The target is a protein adenylyltransferase from Methanocorpusculum sp.

Target sequence: MRDHVLSLLAEHIQEIRTRFGIDTLQLFGSVSRGEDTPLSDIDLLYTFQPGALSLEHVAGLEDYLEDLFERRVDLVSRKWINPYFRDTVLREAISV

Starting nanobody, numbered sequentially along the chain: QVQLQESGGGLVQAGGSLRLSCAASGRTFTIYNAGWFRQAPGTEREFVAAILWKTGITYYADSVKGRFTISIDKAKNTVYLQMNSLKPEDTAVYYCAANIRPVGSPLKLYWGQGTQVTVSS

All structures and outcomes described here are computed, and none has been tested experimentally.

## Variant 1: N99M

The substitution N99M, in CDR3, places the design below the baseline in predicted binding. The binder's N99 forms a hydrogen bond with the backbone of target L39, whereas methionine rests against target R72 instead. This new contact apparently does not make up for the loss of a short polar side chain that can reach the backbone.

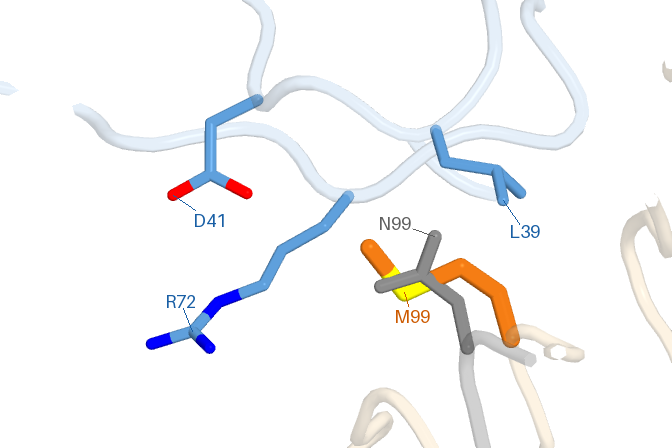
N99M is shown with the old side chain in gray, the new one in orange and target L39, D41 and R72 in blue. The close-ups each come from a single predicted structure, whose polar contacts are dashed; the text follows the consensus of the predictions, so the two can differ.

## Variant 2: Y59E

After Y59E, in CDR2, the predicted affinity is lower. The tyrosine lies against target M1 and P38, giving them a broad ring to pack on. With glutamate, the nanobody adopts a different pose, in which the new carboxylate sits near the like-charged target E56. Lost packing and repulsion may both contribute.

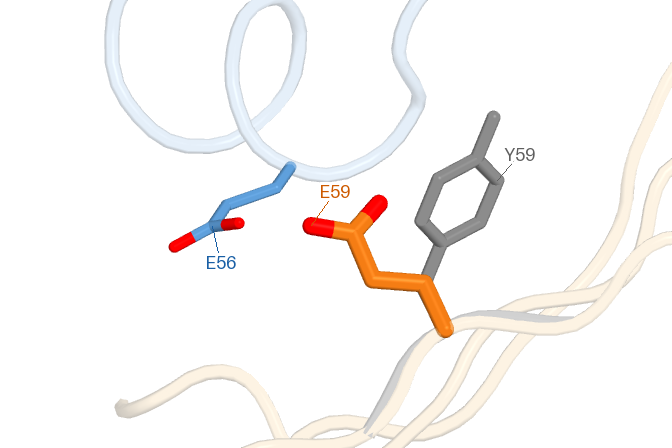
Y59E is shown near target E56, with the earlier binder superimposed on the new pose.

## Variant 3: N99K

With N99K, modelled binding is much worse. No reliable pose emerges, so the lysine's contacts are unknown. A long, charged side chain is probably a poor substitute for the compact amide that bonds to the backbone of target L39.

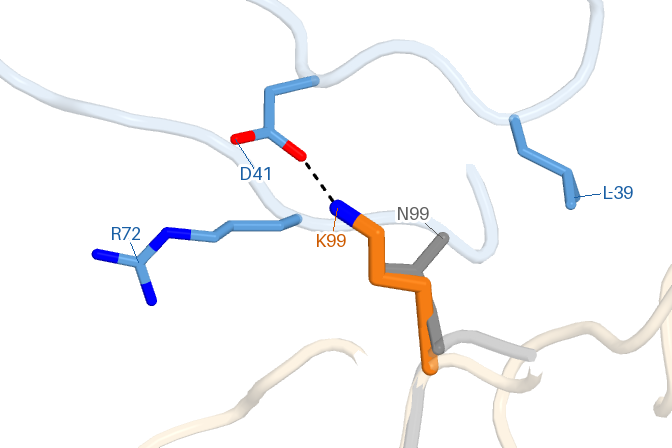
N99K is shown with target L39, D41 and R72.

## Variant 4: N33E

The CDR1 substitution N33E greatly weakens predicted binding. The binder's N33 touches target L39 and hydrogen-bonds to the backbone of target E70. The variant cannot be placed with confidence, but glutamate would bring extra length and a negative charge close to an acidic residue, which may explain the loss.

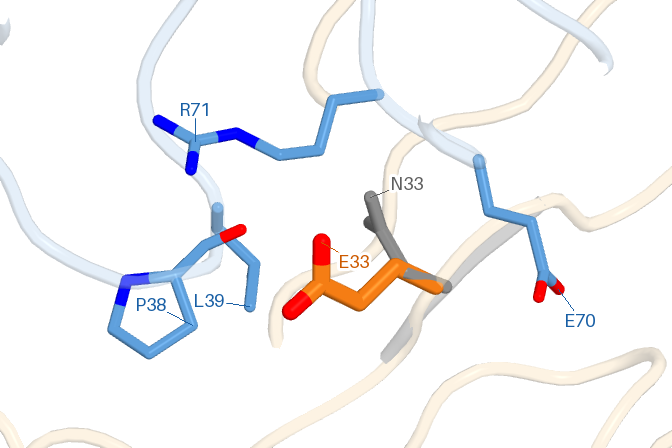
N33E is superimposed on the earlier design's pose, beside target P38, L39, E70 and R71.

## Variant 5: N33S

N33S ranks above the baseline in computed binding. Serine keeps the hydrogen bond to the backbone of target E70 but gives up the contact with target L39. Elsewhere, binder A50 now packs against L39, and binder N99 and L107 both meet target R71. The smaller side chain seems to let the surfaces settle closer together, and N33S is carried into the baseline.

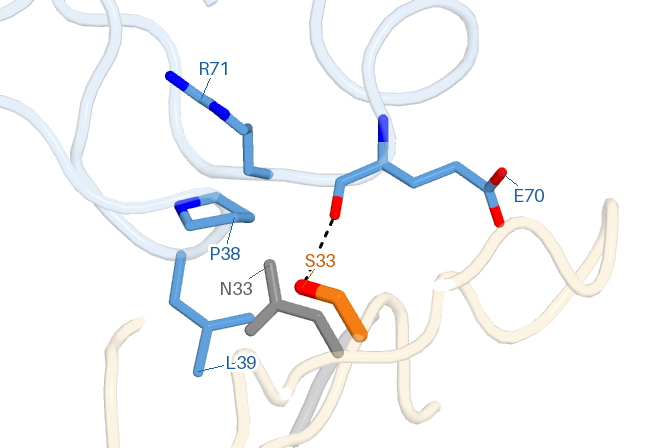
N33S is shown with target P38, L39, E70 and R71.

## Variant 6: N99E

Following N99E, the expected affinity is far lower, and the pose is uncertain. In the baseline, binder N99 both bonds to the backbone of target L39 and touches target R71, yet the nearby arginine does not make an acid acceptable. Methionine, lysine and glutamate are all longer than asparagine and all lack its amide, suggesting that the site depends on a particular reach and bonding geometry.

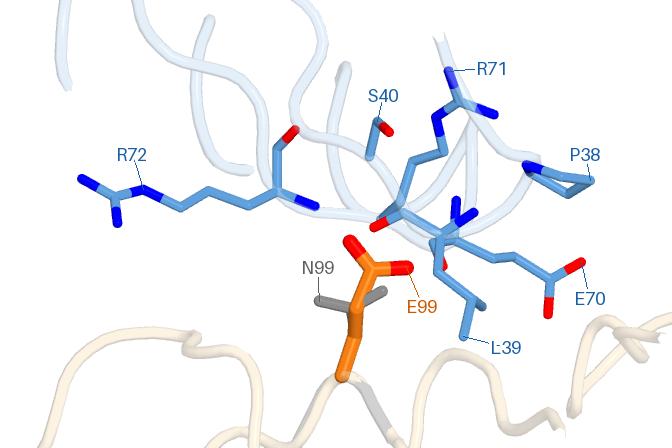
N99E is superimposed on the earlier design's pose, among target P38, L39, S40, E70, R71 and R72.

## Variant 7: L52S

With L52S, in CDR2, predicted binding is worse. Leucine packs against target E70, and serine replaces that contact with a hydrogen bond. However, E70 loses its bonds to the backbone of binder W53 and to binder T55, while binder Y32 exchanges packing on target E66 for a hydrogen bond to target D67. Bulk at position 52 may help hold the loop in place around E70.

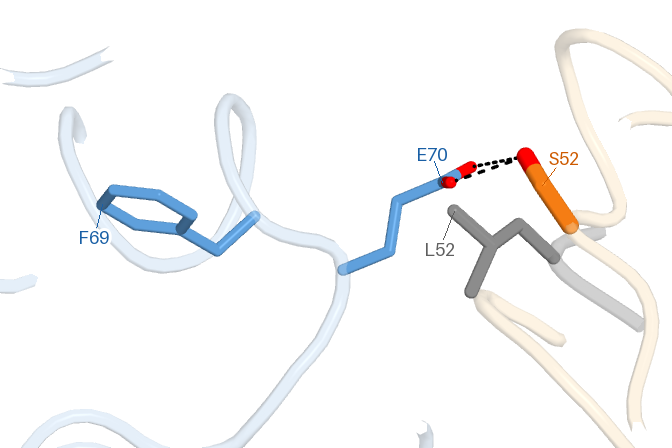
L52S is shown with target F69 and E70.

## Variant 8: L107V

The CDR3 substitution L107V weakens modelled binding. The binder's L107 lies against target E66, R71 and R72, charged residues whose side chains also offer nonpolar carbon surface. Valine retains E66 and R72 but loses R71, probably because it is too short.

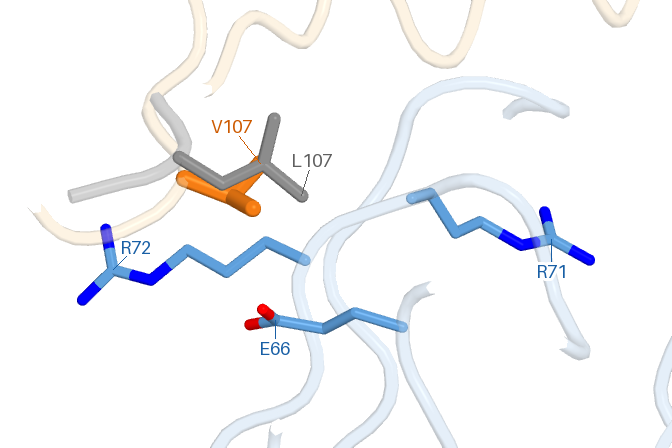
L107V is shown with target E66, R71 and R72.

## Variant 9: L107Y

L107Y falls far below the baseline in predicted binding. No dependable pose is available for comparison with leucine's packing on target E66, R71 and R72. Tyrosine has ample reach, but its broad, rigid ring may not fit among these side chains.

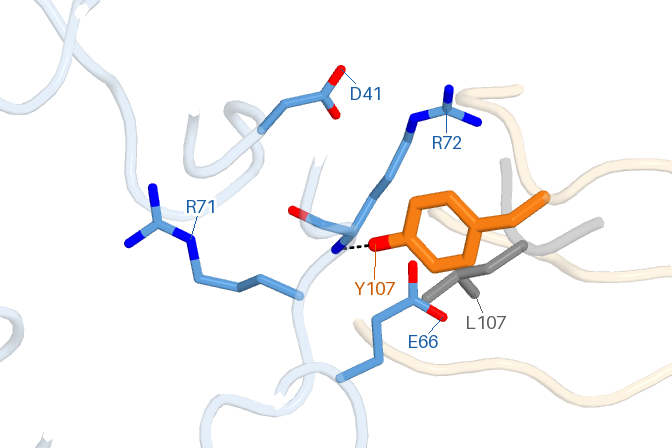
L107Y is shown with target D41, E66, R71 and R72.

## Variant 10: L107H

After L107H, the computed affinity is much lower, and the binder's placement is again uncertain. Histidine is smaller than tyrosine but likewise flat and partly polar. Both results suggest that the surface formed by target E66, R71 and R72 prefers an aliphatic chain to a ring.

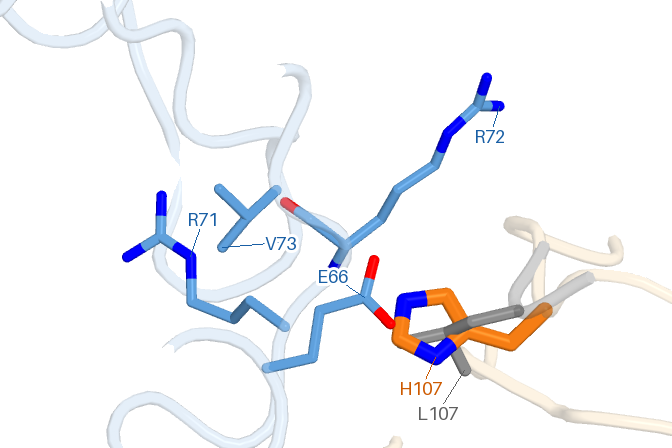
L107H is shown with target E66, R71, R72 and V73.

## Variant 11: K54H and L107E

With K54H in CDR2 and L107E in CDR3, predicted binding is far worse, and no pose can be trusted. Binder K54 bonds to target E70 through its backbone, which histidine could in principle also do, although the positive charge near E70 is largely lost. L107E replaces a nonpolar packing residue with an acid beside target E66. Either substitution could be responsible.

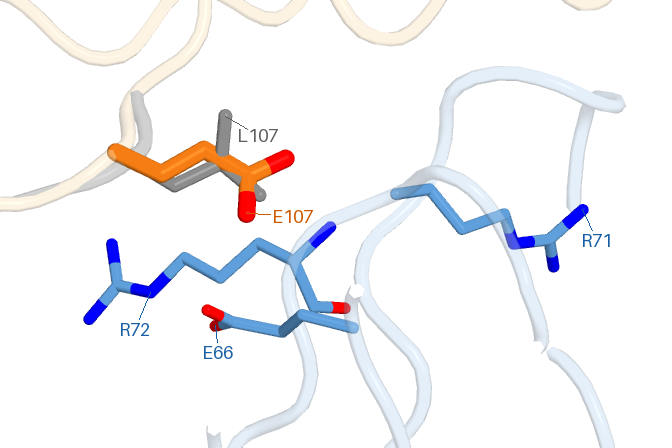
L107E is superimposed on the earlier design's pose, beside target E66, R71 and R72.

## Variant 12: R101Y

R101Y, in CDR3, sharply reduces predicted binding. The arginine forms salt bridges with D63 and E66 on a target helix, whereas tyrosine makes no persistent contact. Binder N99 and L107 also lose their packing against target R71. A positive charge facing this acidic patch may therefore help seat the rest of CDR3.

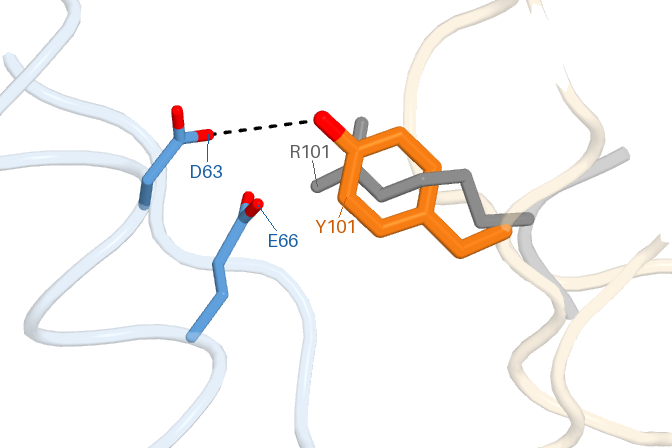
R101Y is shown with target D63 and E66.

## Variant 13: T55K and R101K

The pair T55K and R101K is about level with the baseline in computed binding. In CDR2, threonine's hydrogen bond to target E70 gives way to a lysine that packs on E70, bonds to it through the binder's backbone and also bonds to the backbone of target L68. Binder K101 holds neither salt bridge to target D63 and E66, and binder N99 and L107 again lose target R71.

Gains at position 55 may offset losses at 101, or lysine's retained charge may soften the loss seen with tyrosine. The pair cannot distinguish these explanations, and neither substitution is kept.

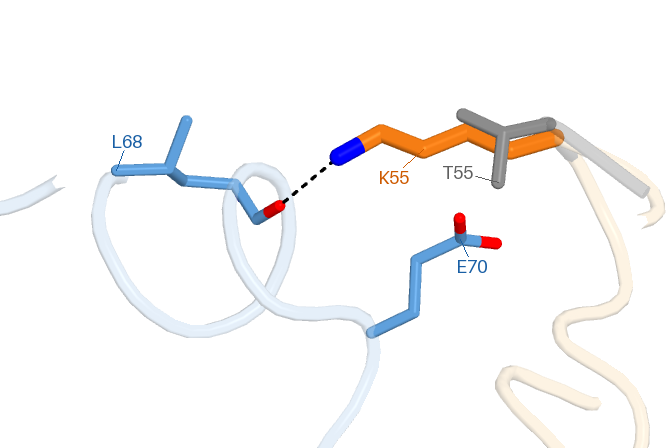
T55K is shown with target L68 and E70.

## Variant 14: T55S and L107M

After T55S and L107M together, the predicted affinity is higher. Serine preserves threonine's hydrogen bond to target E70 and adds one from the binder's backbone. Methionine covers the same target residues as leucine, E66, R71 and R72, with a more flexible chain. A closer fit at either site is plausible, so neither can be credited alone, and both enter the baseline.

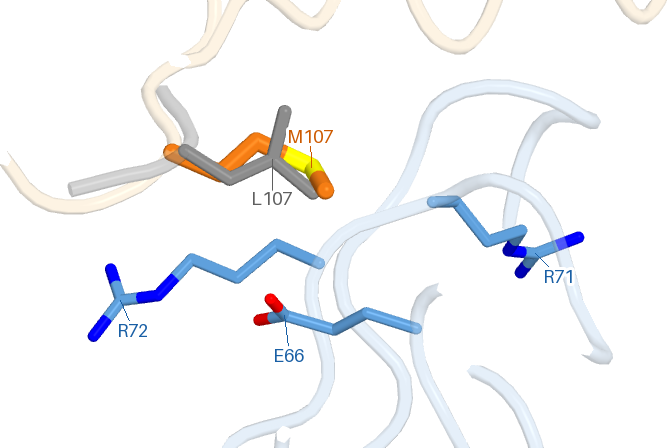
L107M is shown with target E66, R71 and R72.

## Variant 15: S55G and Y59H

With S55G and Y59H, both in CDR2, modelled binding is worse. Glycine lacks serine's hydroxyl and makes no lasting contact with target E70, while histidine keeps tyrosine's contact with target P38 but loses target M1. Binder W53 also loses its backbone bond to E70, and binder Y32 no longer packs on target E66. Both substitutions remove contacts, so their shares of the decline are unresolved.

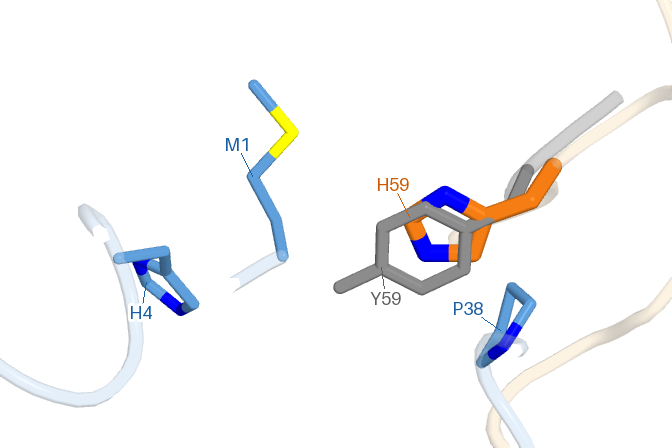
Y59H is shown with target M1, H4 and P38.

## Variant 16: L52R

L52R weakens predicted binding. Arginine retains leucine's packing on target E70, adds packing on target R71 and reaches the backbone of target P38 with a hydrogen bond. It also brings its positive charge close to that of R71, and the repulsion plausibly outweighs the added contacts.

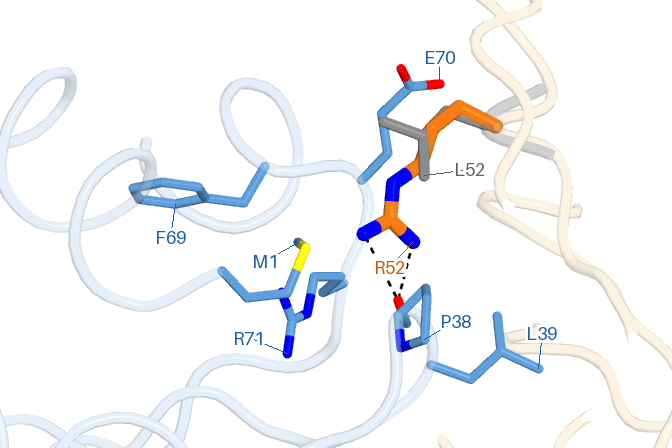
L52R is shown with target M1, P38, L39, F69, E70 and R71.

## Variant 17: L52Y

L52Y places the design above the baseline in predicted binding. Where leucine touches only target E70, tyrosine packs against target P38, E70 and R71 and hydrogen-bonds to the backbone of P38. It thus supplies the bulk that serine lacks and makes arginine's contacts without the positive charge, which probably explains its advantage. The substitution is retained.

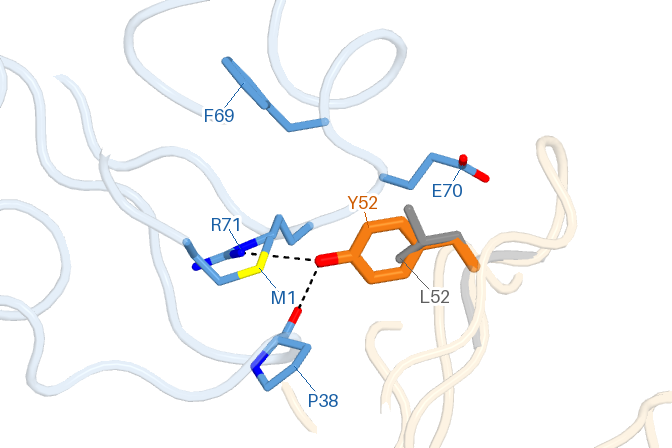
L52Y is shown with target M1, P38, F69, E70 and R71.

## The resulting design and the target's preferences

The best design overall carries N33S, L52Y, T55S and L107M. Its interface is modelled with confidence, and its predicted binding is far better than that of the starting nanobody.

Final sequence: QVQLQESGGGLVQAGGSLRLSCAASGRTFTIYSAGWFRQAPGTEREFVAAIYWKSGITYYADSVKGRFTISIDKAKNTVYLQMNSLKPEDTAVYYCAANIRPVGSPMKLYWGQGTQVTVSS

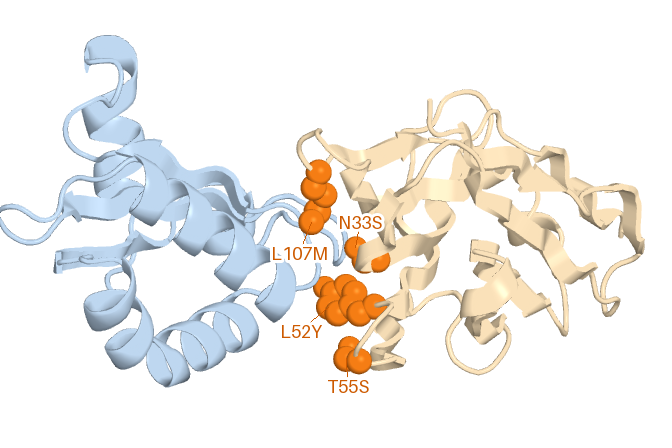
The final complex is shown with the target in pale blue, the binder in pale orange and the side chains that differ from the start as orange spheres.

The predictions favor a binder that surrounds target E70 with hydrogen bonds. A small polar residue at binder position 33 engages its backbone, while the backbone of binder residues 53 to 55 and the hydroxyl of S55 supply further bonds. Position 52 favors a large, neutral side chain able to donate a hydrogen bond, with tyrosine linking target P38 to E70 and R71.

The adjoining target loop, T37 to L39, is covered by binder F37, F47, A50 and L109, none of which is varied here. Binder Y59 extends this packing to target M1, and tyrosine remains the preferred residue there. In CDR3, the predictions favor asparagine at 99 for the backbone of target L39, arginine at 101 for target D63 and E66, and leucine or methionine at 107 for target E66, R71 and R72.

They disfavor glutamate at binder positions 33 and 59, longer replacements at 99, tyrosine at 101, and short or aromatic side chains at 107. At position 52, they disfavor both a side chain as small as serine and a positive charge that reaches toward target R71.